The target was a type II toxin-antitoxin system RelE/ParE family toxin.

Target sequence: MDIRLLDAARDDLRNGWIFYERQLVGLGDRFLDAIEADVRFLSLYAGIHSKVDGFHRLLIRRFPFALYYLVEEERIDIYAILDCRRDPLLIRSRLQTDRPNP

Starting nanobody, numbered sequentially: EVQLLESGGGEVQPGGSLRLSCAASGFTFSQYTMSWYRQAPGKQREWVSVIYIIQYTKYAESVKGRFTISRDNAKNTLYLQMSSLRAEDTAVYYCTSSRRFSIRNPSTAEYWGQGTLVTVKP

The two are predicted to dock like this:
Amino acid sequence: MDIRLLDAARDDLRNGWIFYERQLVGLGDRFLDAIEADVRFLSLYAGIHSKVDGFHRLLIRRFPFALYYLVEEERIDIYAILDCRRDPLLIRSRLQTDRPNP
Amino acid sequence: EVQLLESGGGEVQPGGSLRLSCAASGFTFSQYTMSWYRQAPGKQREWVSVIYIIQYTKYAESVKGRFTISRDNAKNTLYLQMSSLRAEDTAVYYCTSSRRFSIRNPSTAEYWGQGTLVTVKP
């Protein structure tokens, strides 16, 4: 399966890296490694249950972040990578704004 | 068994452009973080750019805005598009692959190519 990182999710990763790197040199890289490990898990499984009316949500095991994605044909499109501790209404608003329109 | 083969190096004038390629075989390319390093004559190897499995990219400050890293998982190929080249970009460029990448620890690069020479001449 191919992976595409949408621009807003790219910004989320950059901001997350900066946030953790400011706390401890090297922690930003650990954040990226944790995301890579869970993304590697997605790329190994064929077929993800798609019964959700919105985005699939992957909880990052080692950091309080969630990755939001859609599967289109044989491509995983990653729309957002957001701190789970944020207000759920703000997260939903972000996902509605980032959802591709016809 | 693992092979990384760089190509696309050559001579170019300042301000010019080159595209480097790295053909990979012997491992599952899509599951590895890919990066470029370079070594100028008489200098230590230095990191240039990285592209992660998730397709996130980072660049050394000296090349930011001028170089673009990309990957084609279907072709098992890593690219480095270089533009606005300068004399200080003259170096042998190396492709690397690893399952875990750290700028602070170059020994995390598991596999290295043989390198391709880029020369920027007036």
């Amino acid at each position: 399966m191919d992976i595409r990182l949408l621009d807003a999710a790219r910004d989320d990763l950059r901001n997350g890296w900066i946030f953790y790197e400011r706390q401890l040199v090297g922690l930003g890289d650990r954040f990226l490694d944790a995301i890579e490990a869970d993304v590697r898990f997605l790329s190994l499984y064929a077929g993800i249950h798609s019964k959700v009316d919105g985005f699939h949500r992957l909880l990052i095991r080692r950091f309080p972040f969630a990755l939001y994605y859609l599967v289109e044909e044989e491509r995983i499109d990653i729309y957002a990578i957001l701190d789970c501790r944020r207000d759920p209404l703000l997260i939903r608003s972000r996902l509605q704004t980032d959802r591709p329109n016809p | 068994e693992v092979q990384l083969l760089e190509s696309g190096g050559g001579e170019v004038q300042p301000g010019g452009s080159l595209r480097l390629s790295c053909a990979a075989s012997g491992f599952t390319f899509s599951q590895y973080t890919m990066s470029w390093y370079r070594q100028a004559p008489g200098k230590q190897r230095e990191w240039v750019s990285v592209i992660y499995i998730i397709q996130y990219t980072k660049y050394a400050e000296s090349v930011k805005g001028r170089f673009t890293i990309s990957r084609d998982n279907a072709k098992n190929t890593l690219y480095l598009q270089m533009s606005s080249l300068r004399a200080e970009d003259t170096a042998v460029y190396y492709c690397t692959s690893s399952r875990r990448f750290s700028i602070r620890n170059p020994s995390t690069a598991e596999y290295w190519g043989q390198g391709t020479l880029v020369t920027v001449k007036p």

All structures and binding effects here were computed rather than measured, so experiments might disagree.

With the starting design as the baseline, Ile54 to Tyr, Tyr56 to Asp and Arg99 to Asp sharply lowered predicted affinity. In the binder's CDR2 loop, Ile54 had rested against target Leu5, Leu13, Val39 and Ile78, and Tyr56 against target Leu5, Arg10, Leu13, Arg14 and Leu32. In CDR3, Arg99 had made a backbone hydrogen bond to target Arg40. No reliable pose emerged, but burying aspartate among those leucines would plausibly be costly.

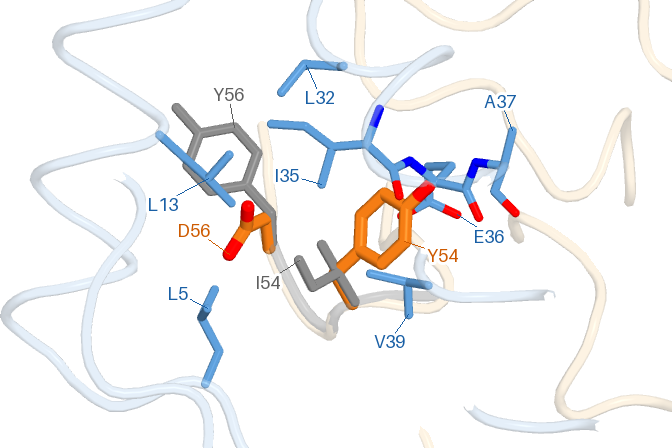
Ile54 to Tyr and Tyr56 to Asp, overlaid on the earlier pose, with old side chains gray, new ones orange, and target residues including Leu13, Leu32 and Val39 blue. Each close-up shows one of several predicted models, with close polar atoms joined by dashes; the text counts only contacts that most of the models share.

Tyr52 to Ser, Gln55 to Gly and Lys58 to Leu yielded a candidate predicted to grip less firmly than the incumbent, still the starting design. Tyr52 had covered target Leu32 and Glu36, whereas the small serine only grazed Glu36. Gly55 kept the backbone hydrogen bond to target Arg10, but Lys58's salt bridge to target Asp29 vanished. New contacts from binder Ile54 and Phe101 apparently did not compensate.

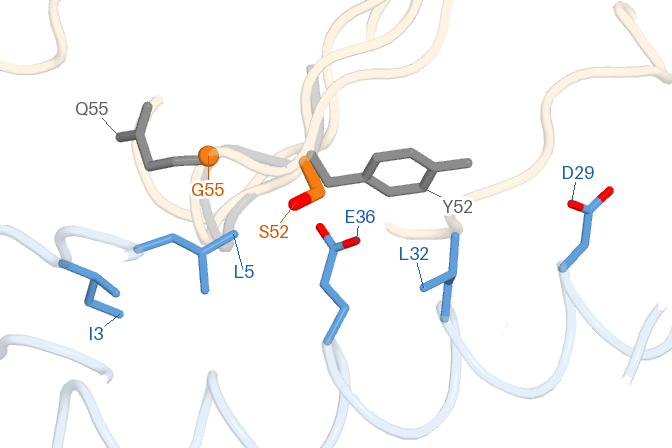
Gln55 to Gly and Tyr52 to Ser, with target Leu5, Leu32 and Glu36.

Lys58 to Leu alone appeared detrimental to predicted binding. It exchanged the salt bridge to target Asp29 for a glancing contact with target Leu32, probably too little burial to repay the lost charge pair.

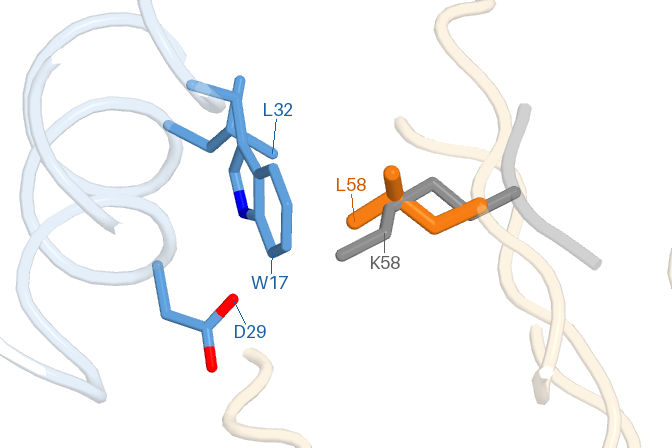
Lys58 to Leu, with target Trp17, Asp29 and Leu32.

Taken together, Gln55 to Tyr and Arg104 to Met appeared to disfavor modelled binding. Gln55 had bonded through the backbone to target Arg10, and Arg104 had formed a salt bridge with target Glu21, which neutral methionine cannot do. The new pose was too uncertain to apportion the loss.

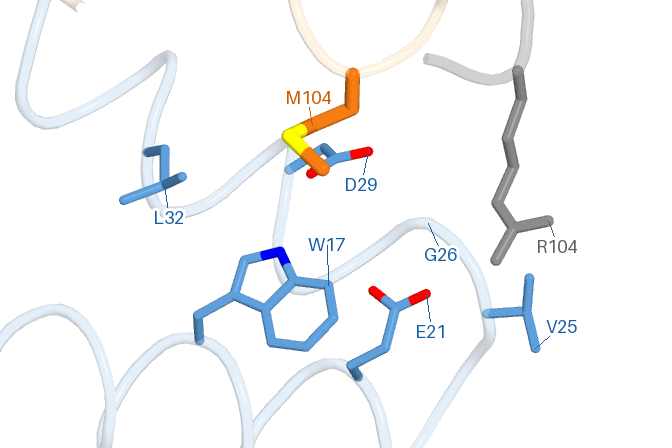
Arg104 to Met, overlaid on the earlier pose, with target Glu21 and Val25.

Against the incumbent, Tyr52 to Arg, Ile53 to His and Gln55 to Phe greatly lowered computed affinity. Tyr52 and Ile53 had both leaned on target Glu36, with Ile53 adding a backbone hydrogen bond. Changing these neighbors at once may have unseated CDR2, though no dependable structure showed how.

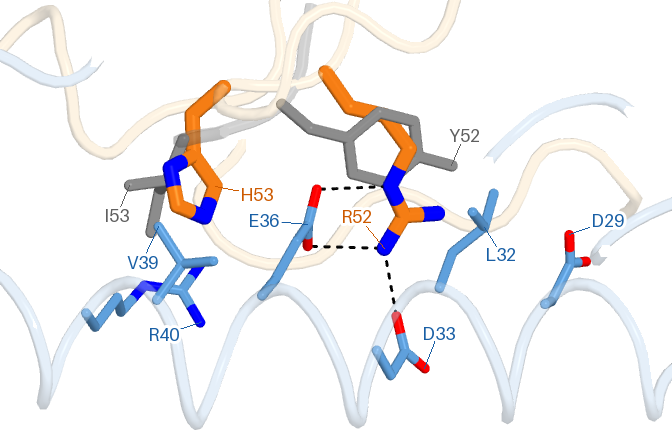
Ile53 to His and Tyr52 to Arg, with target Asp33, Glu36 and Arg40.

Gln55 to Gly, Tyr56 to Phe and Lys58 to Leu gave a candidate expected to hold about as firmly as the incumbent, which stayed. Gly55 only brushed target Leu5 and Arg10, while Phe56 retained packing against target Leu13, Arg14 and Leu32. This time Leu58 settled against target Trp17, perhaps offsetting the missing salt bridge.

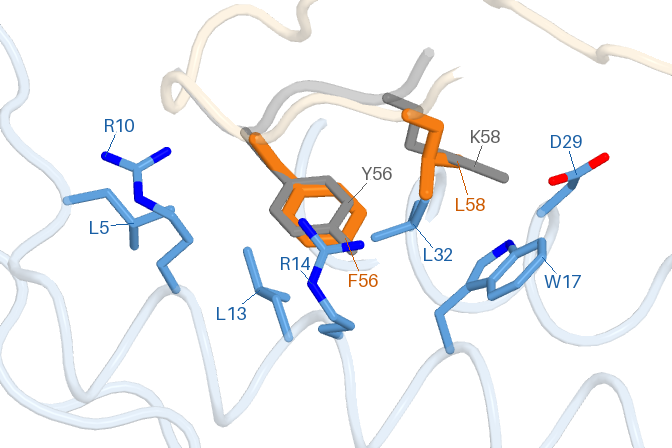
Tyr56 to Phe and Lys58 to Leu, with target Leu13, Arg14, Trp17 and Leu32.

Ile54 to Tyr appeared beneficial to predicted binding, and this candidate became the incumbent. The ring kept contact with target Leu13 and Val39 and traded target Leu5 and Ile78 for Ile35 and Glu36. A hydrogen bond to the backbone of target Leu32 replaced the backbone bond to Glu36. Tyrosine seemed to suit a greasy pocket offering a partner for its hydroxyl. Nearby, binder Ile53 reached target Val39, and binder Tyr56 bonded to the backbone of target Arg14.

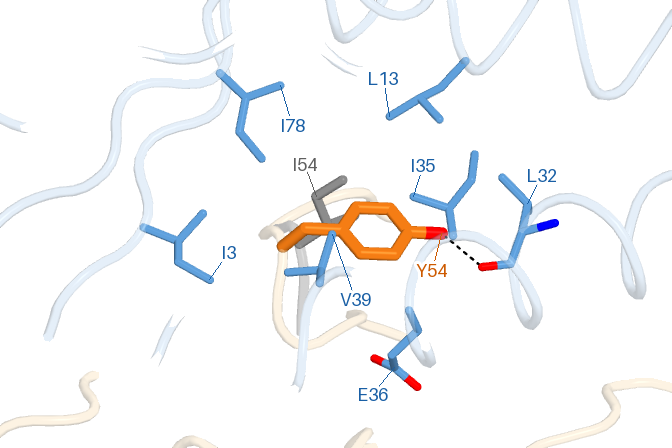
Ile54 to Tyr, with target Leu13, Leu32, Ile35 and Val39.

As a group, Gln31 to Glu, Tyr54 to Thr and Arg104 to Leu appeared to strongly disfavor computed binding. Gln31, in CDR1, had hydrogen-bonded to target Arg40 and Ser43, while Arg104 only skimmed the target in this incumbent. Threonine was probably too short to replace Tyr54's packing and hydrogen bond, but the candidate could not be placed reliably.

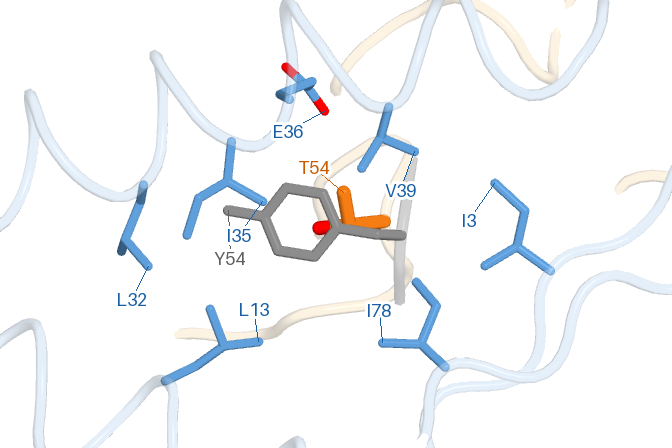
Tyr54 to Thr, overlaid on the earlier pose, with target Leu13, Ile35 and Val39.

Relative to the incumbent, Tyr54 to Lys and Lys58 to Tyr steeply lowered predicted affinity. Lys58 had by then been lying against target Trp17 and Leu32. No trustworthy pose resulted, although a charge at binder position 54 would likely be unwelcome among target Leu13, Ile35 and Val39.

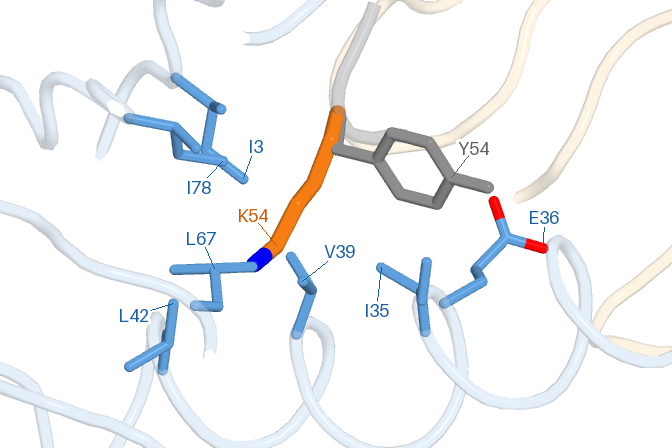
Tyr54 to Lys, overlaid on the earlier pose, with target Ile35, Val39 and Ile78.

Tyr52 to Arg, Tyr54 to Ile and Lys58 to Gln yielded a binder predicted to grip far more firmly, and all three edits were carried forward. Arg52 preserved the packing against target Leu32 and Glu36 while adding salt bridges to target Asp33 and Glu36. Ile54 gave up tyrosine's bond to Leu32, and Gln58 only grazed target Trp17 and Leu32. In CDR3, Arg100 gained contact with target Asp33 and Ser102 bonded to target Asp29. Arginine's match to this acidic helix face was the likeliest explanation, though no candidate isolated it.

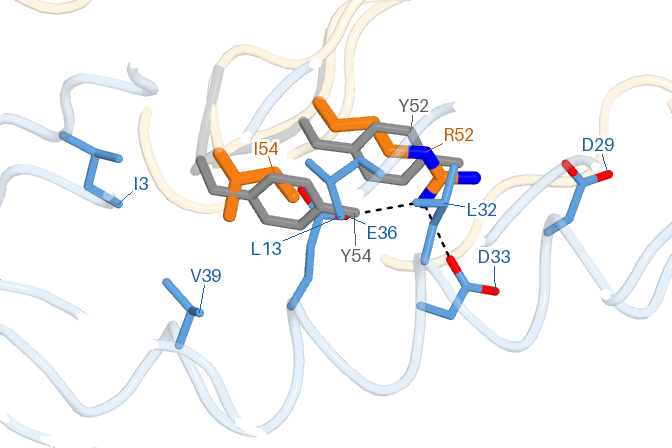
Tyr54 to Ile and Tyr52 to Arg, with target Leu13, Asp33, Glu36 and Val39.

Ile53 to Asn with Phe101 to Asp appeared highly detrimental to modelled binding. Ile53 had lain against target Glu36 and Arg40, and Phe101 had made a backbone hydrogen bond to target Asp33. The new pose was unresolved, but lost nonpolar bulk and repulsion between aspartates were both plausible costs.

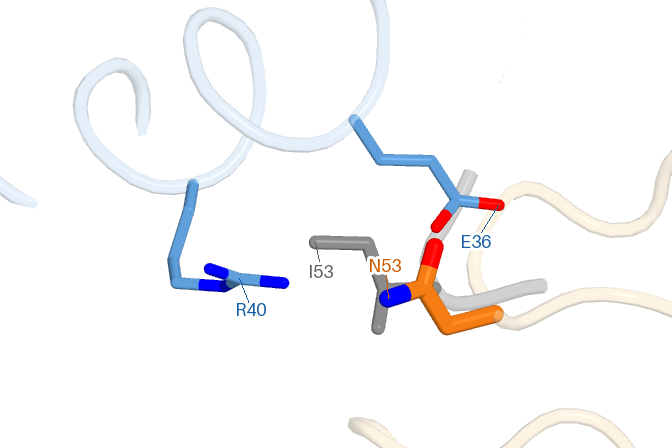
Ile53 to Asn, with target Glu36 and Arg40.

Taken as a pair, Thr33 to Ile and Ile54 to Tyr appeared to favor predicted binding, and both entered the incumbent. Binder Ile33 replaced threonine's hydrogen bond to target Glu36 with packing. Tyr54 again reached target Ile35 and the Leu32 backbone, the extra contacts of binder Ile53 and Tyr56 returned, and binder Arg99 settled against target Arg40. This echoed the earlier single tyrosine edit, leaving Ile33's own contribution uncertain.

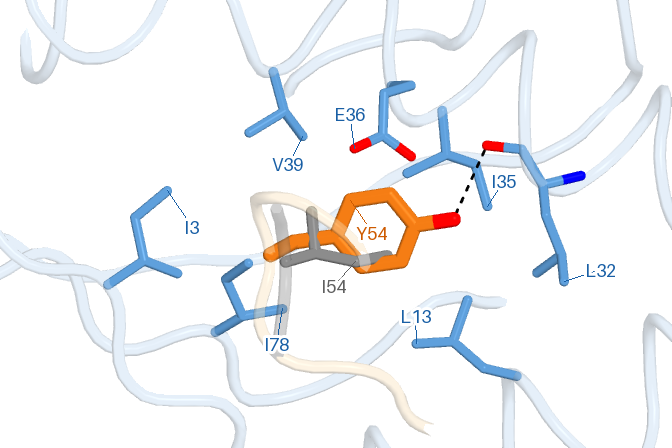
Ile54 to Tyr, with target Leu13, Leu32, Ile35 and Glu36.

With that incumbent as the baseline, Tyr54 to Ile and Gln58 to Leu greatly lowered expected affinity. The ring's contacts with target Ile35 and Leu32 disappeared, as did those extra contacts of Ile53 and Tyr56. Leu58 found no steady partner where glutamine had touched lightly. The result fitted a preference for tyrosine at 54, although leucine may have shared the blame.

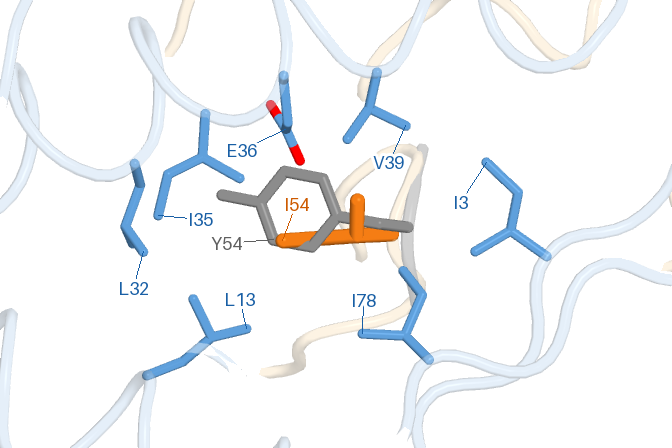
Tyr54 to Ile, with target Leu32, Ile35 and Val39.

Arg52 to Glu, Ile53 to Met and Arg99 to Tyr produced a candidate predicted to hold far less firmly than the incumbent. Ile53 and Arg99 had both touched target Arg40, the latter despite their shared positive charge. With no credible pose, the clearest suspect was Glu52, which would face the like charges of target Asp33 and Glu36 where arginine had formed salt bridges.

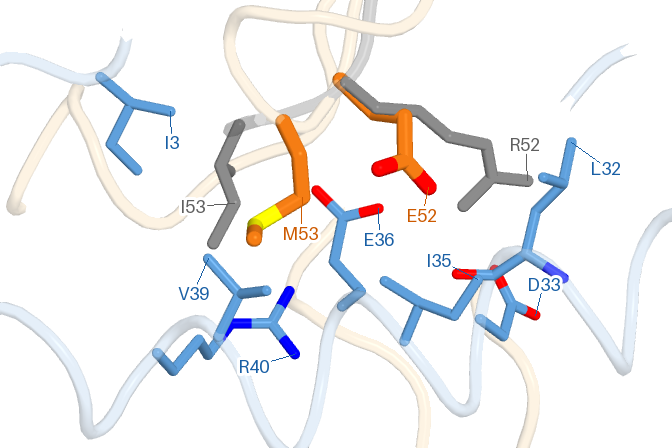
Arg52 to Glu and Ile53 to Met, overlaid on the earlier pose, with target Asp33, Glu36 and Arg40.

Tyr56 to Phe with Arg100 to Tyr appeared inconsequential for computed binding, and neither was kept. Phe56 lost the hydrogen bond to the backbone of target Arg14 but retained all of tyrosine's packing partners, while Tyr100 touched target Asp33 as arginine had. At 56, the ring seemed to matter more than its hydroxyl.

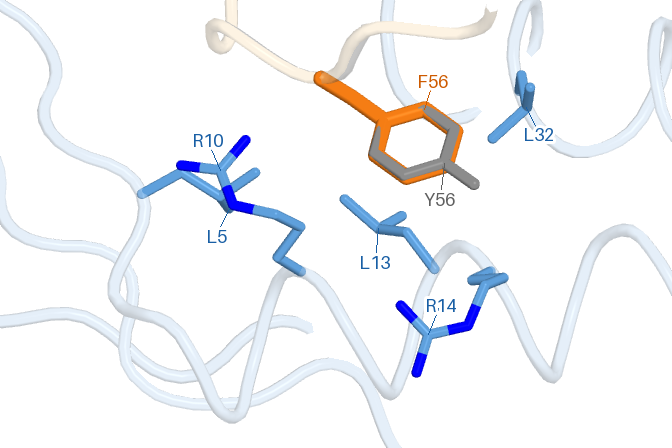
Tyr56 to Phe, with target Leu5, Arg10, Leu13, Arg14 and Leu32.

In combination, Gln55 to Gly and Gln58 to Lys appeared to heavily disfavor predicted binding. Gln55 had offered a backbone hydrogen bond to target Arg10, and Gln58 only faint contacts. No convincing pose emerged, and the old contacts did not explain so large a loss, since both replacements had been tolerated in other backgrounds.

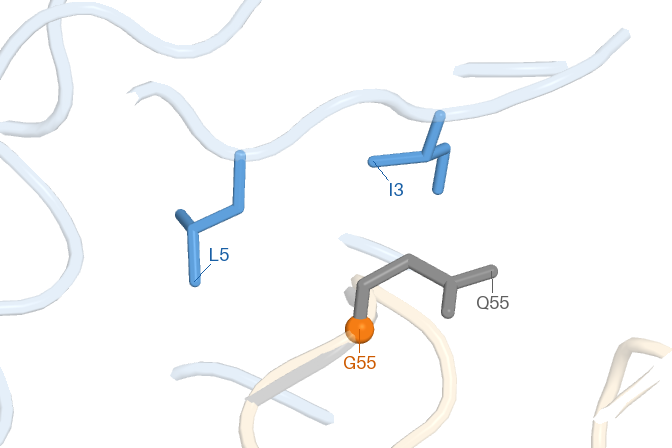
Gln55 to Gly, overlaid on the earlier pose, with target Ile3 and Leu5.

Compared with the incumbent, Gln55 to Trp and Ile103 to Ala sharply lowered modelled affinity. Trp55 exchanged the bond to target Arg10 for packing against target Ile3, Leu5, Val39 and Ile78, while Ala103 lost the backbone bond to target Asp29. Binder Gln31, Ile33 and Ile53 also lost contacts with target Arg40 or Glu36, suggesting that the nanobody had shifted, perhaps to accommodate the bulky ring.

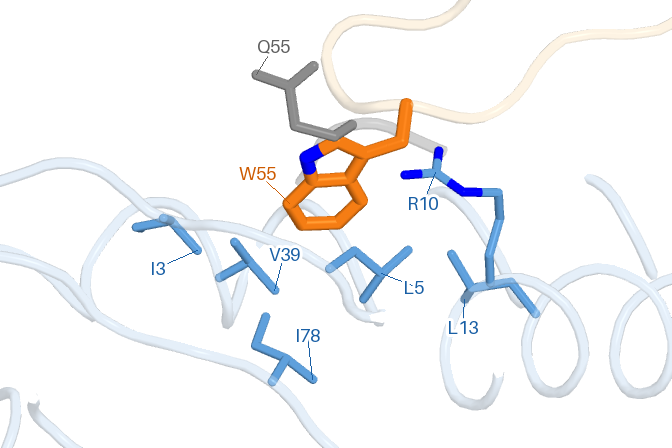
Gln55 to Trp, with target Ile3, Leu5, Val39 and Ile78.

Ile33 to Arg yielded a binder predicted to grip less firmly than the incumbent. Arg33 still lay against target Glu36 and added salt bridges to it and target Asp33, while binder Gln58 bonded to target Asp29. However, binder Phe101 and Ser102 lost their hydrogen bonds to target Asp33 and Asp29, respectively. A second arginine may have competed for acids already served by Arg52 while disturbing CDR3.

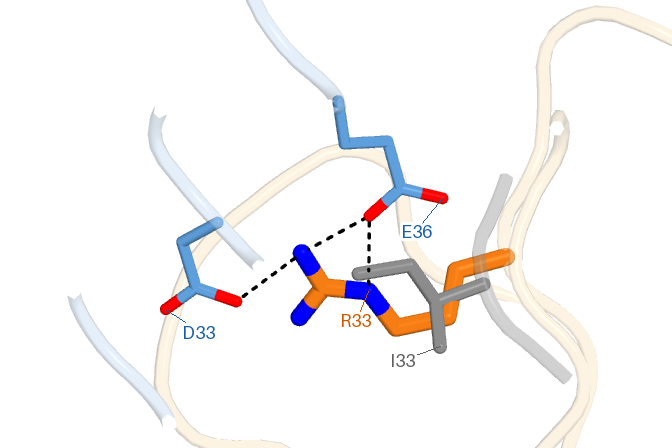
Binder Ile33 to Arg, with target Asp33 and Glu36.

The best design overall carried Thr33 to Ile, Tyr52 to Arg, Ile54 to Tyr and Lys58 to Gln. It had a confidently modelled interface and was predicted to bind far better than the start.

Final sequence: EVQLLESGGGEVQPGGSLRLSCAASGFTFSQYIMSWYRQAPGKQREWVSVIRIYQYTQYAESVKGRFTISRDNAKNTLYLQMSSLRAEDTAVYYCTSSRRFSIRNPSTAEYWGQGTLVTVKP

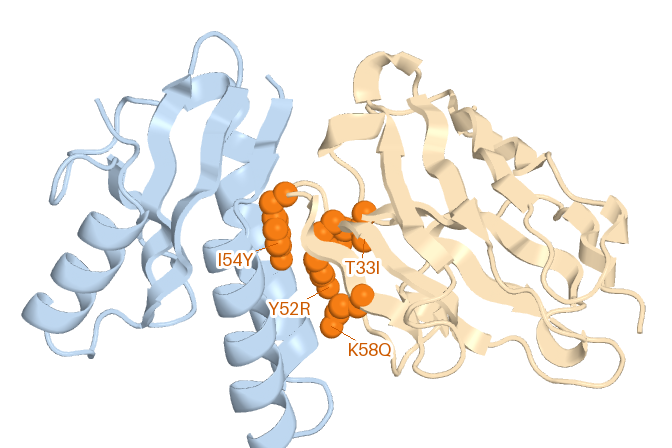
The whole final complex, with the target pale blue, the binder pale orange and side chains that differ from the start as orange spheres.

The predictions favored a binder centered on CDR2. That meant arginine at 52 against target Asp33 and Glu36, tyrosine at 54 among target Leu13, Ile35 and Val39, and an aromatic ring at 56 across target Leu13, Arg14 and Leu32. Isoleucine at 33 and 53 and glutamine at 55 and 58 accompanied the best results, though their individual roles were less certain. Hydrogen bonds from CDR3 to target Asp29 and Asp33 appeared worth preserving.

Mostly on the evidence of combined edits, the predictions disfavored acidic side chains at binder positions 52, 56 and 101, small polar or charged ones at 54, and bulky aromatics at 55. They also disfavored arginine at 33, where new salt bridges came with the loss of hydrogen bonds elsewhere.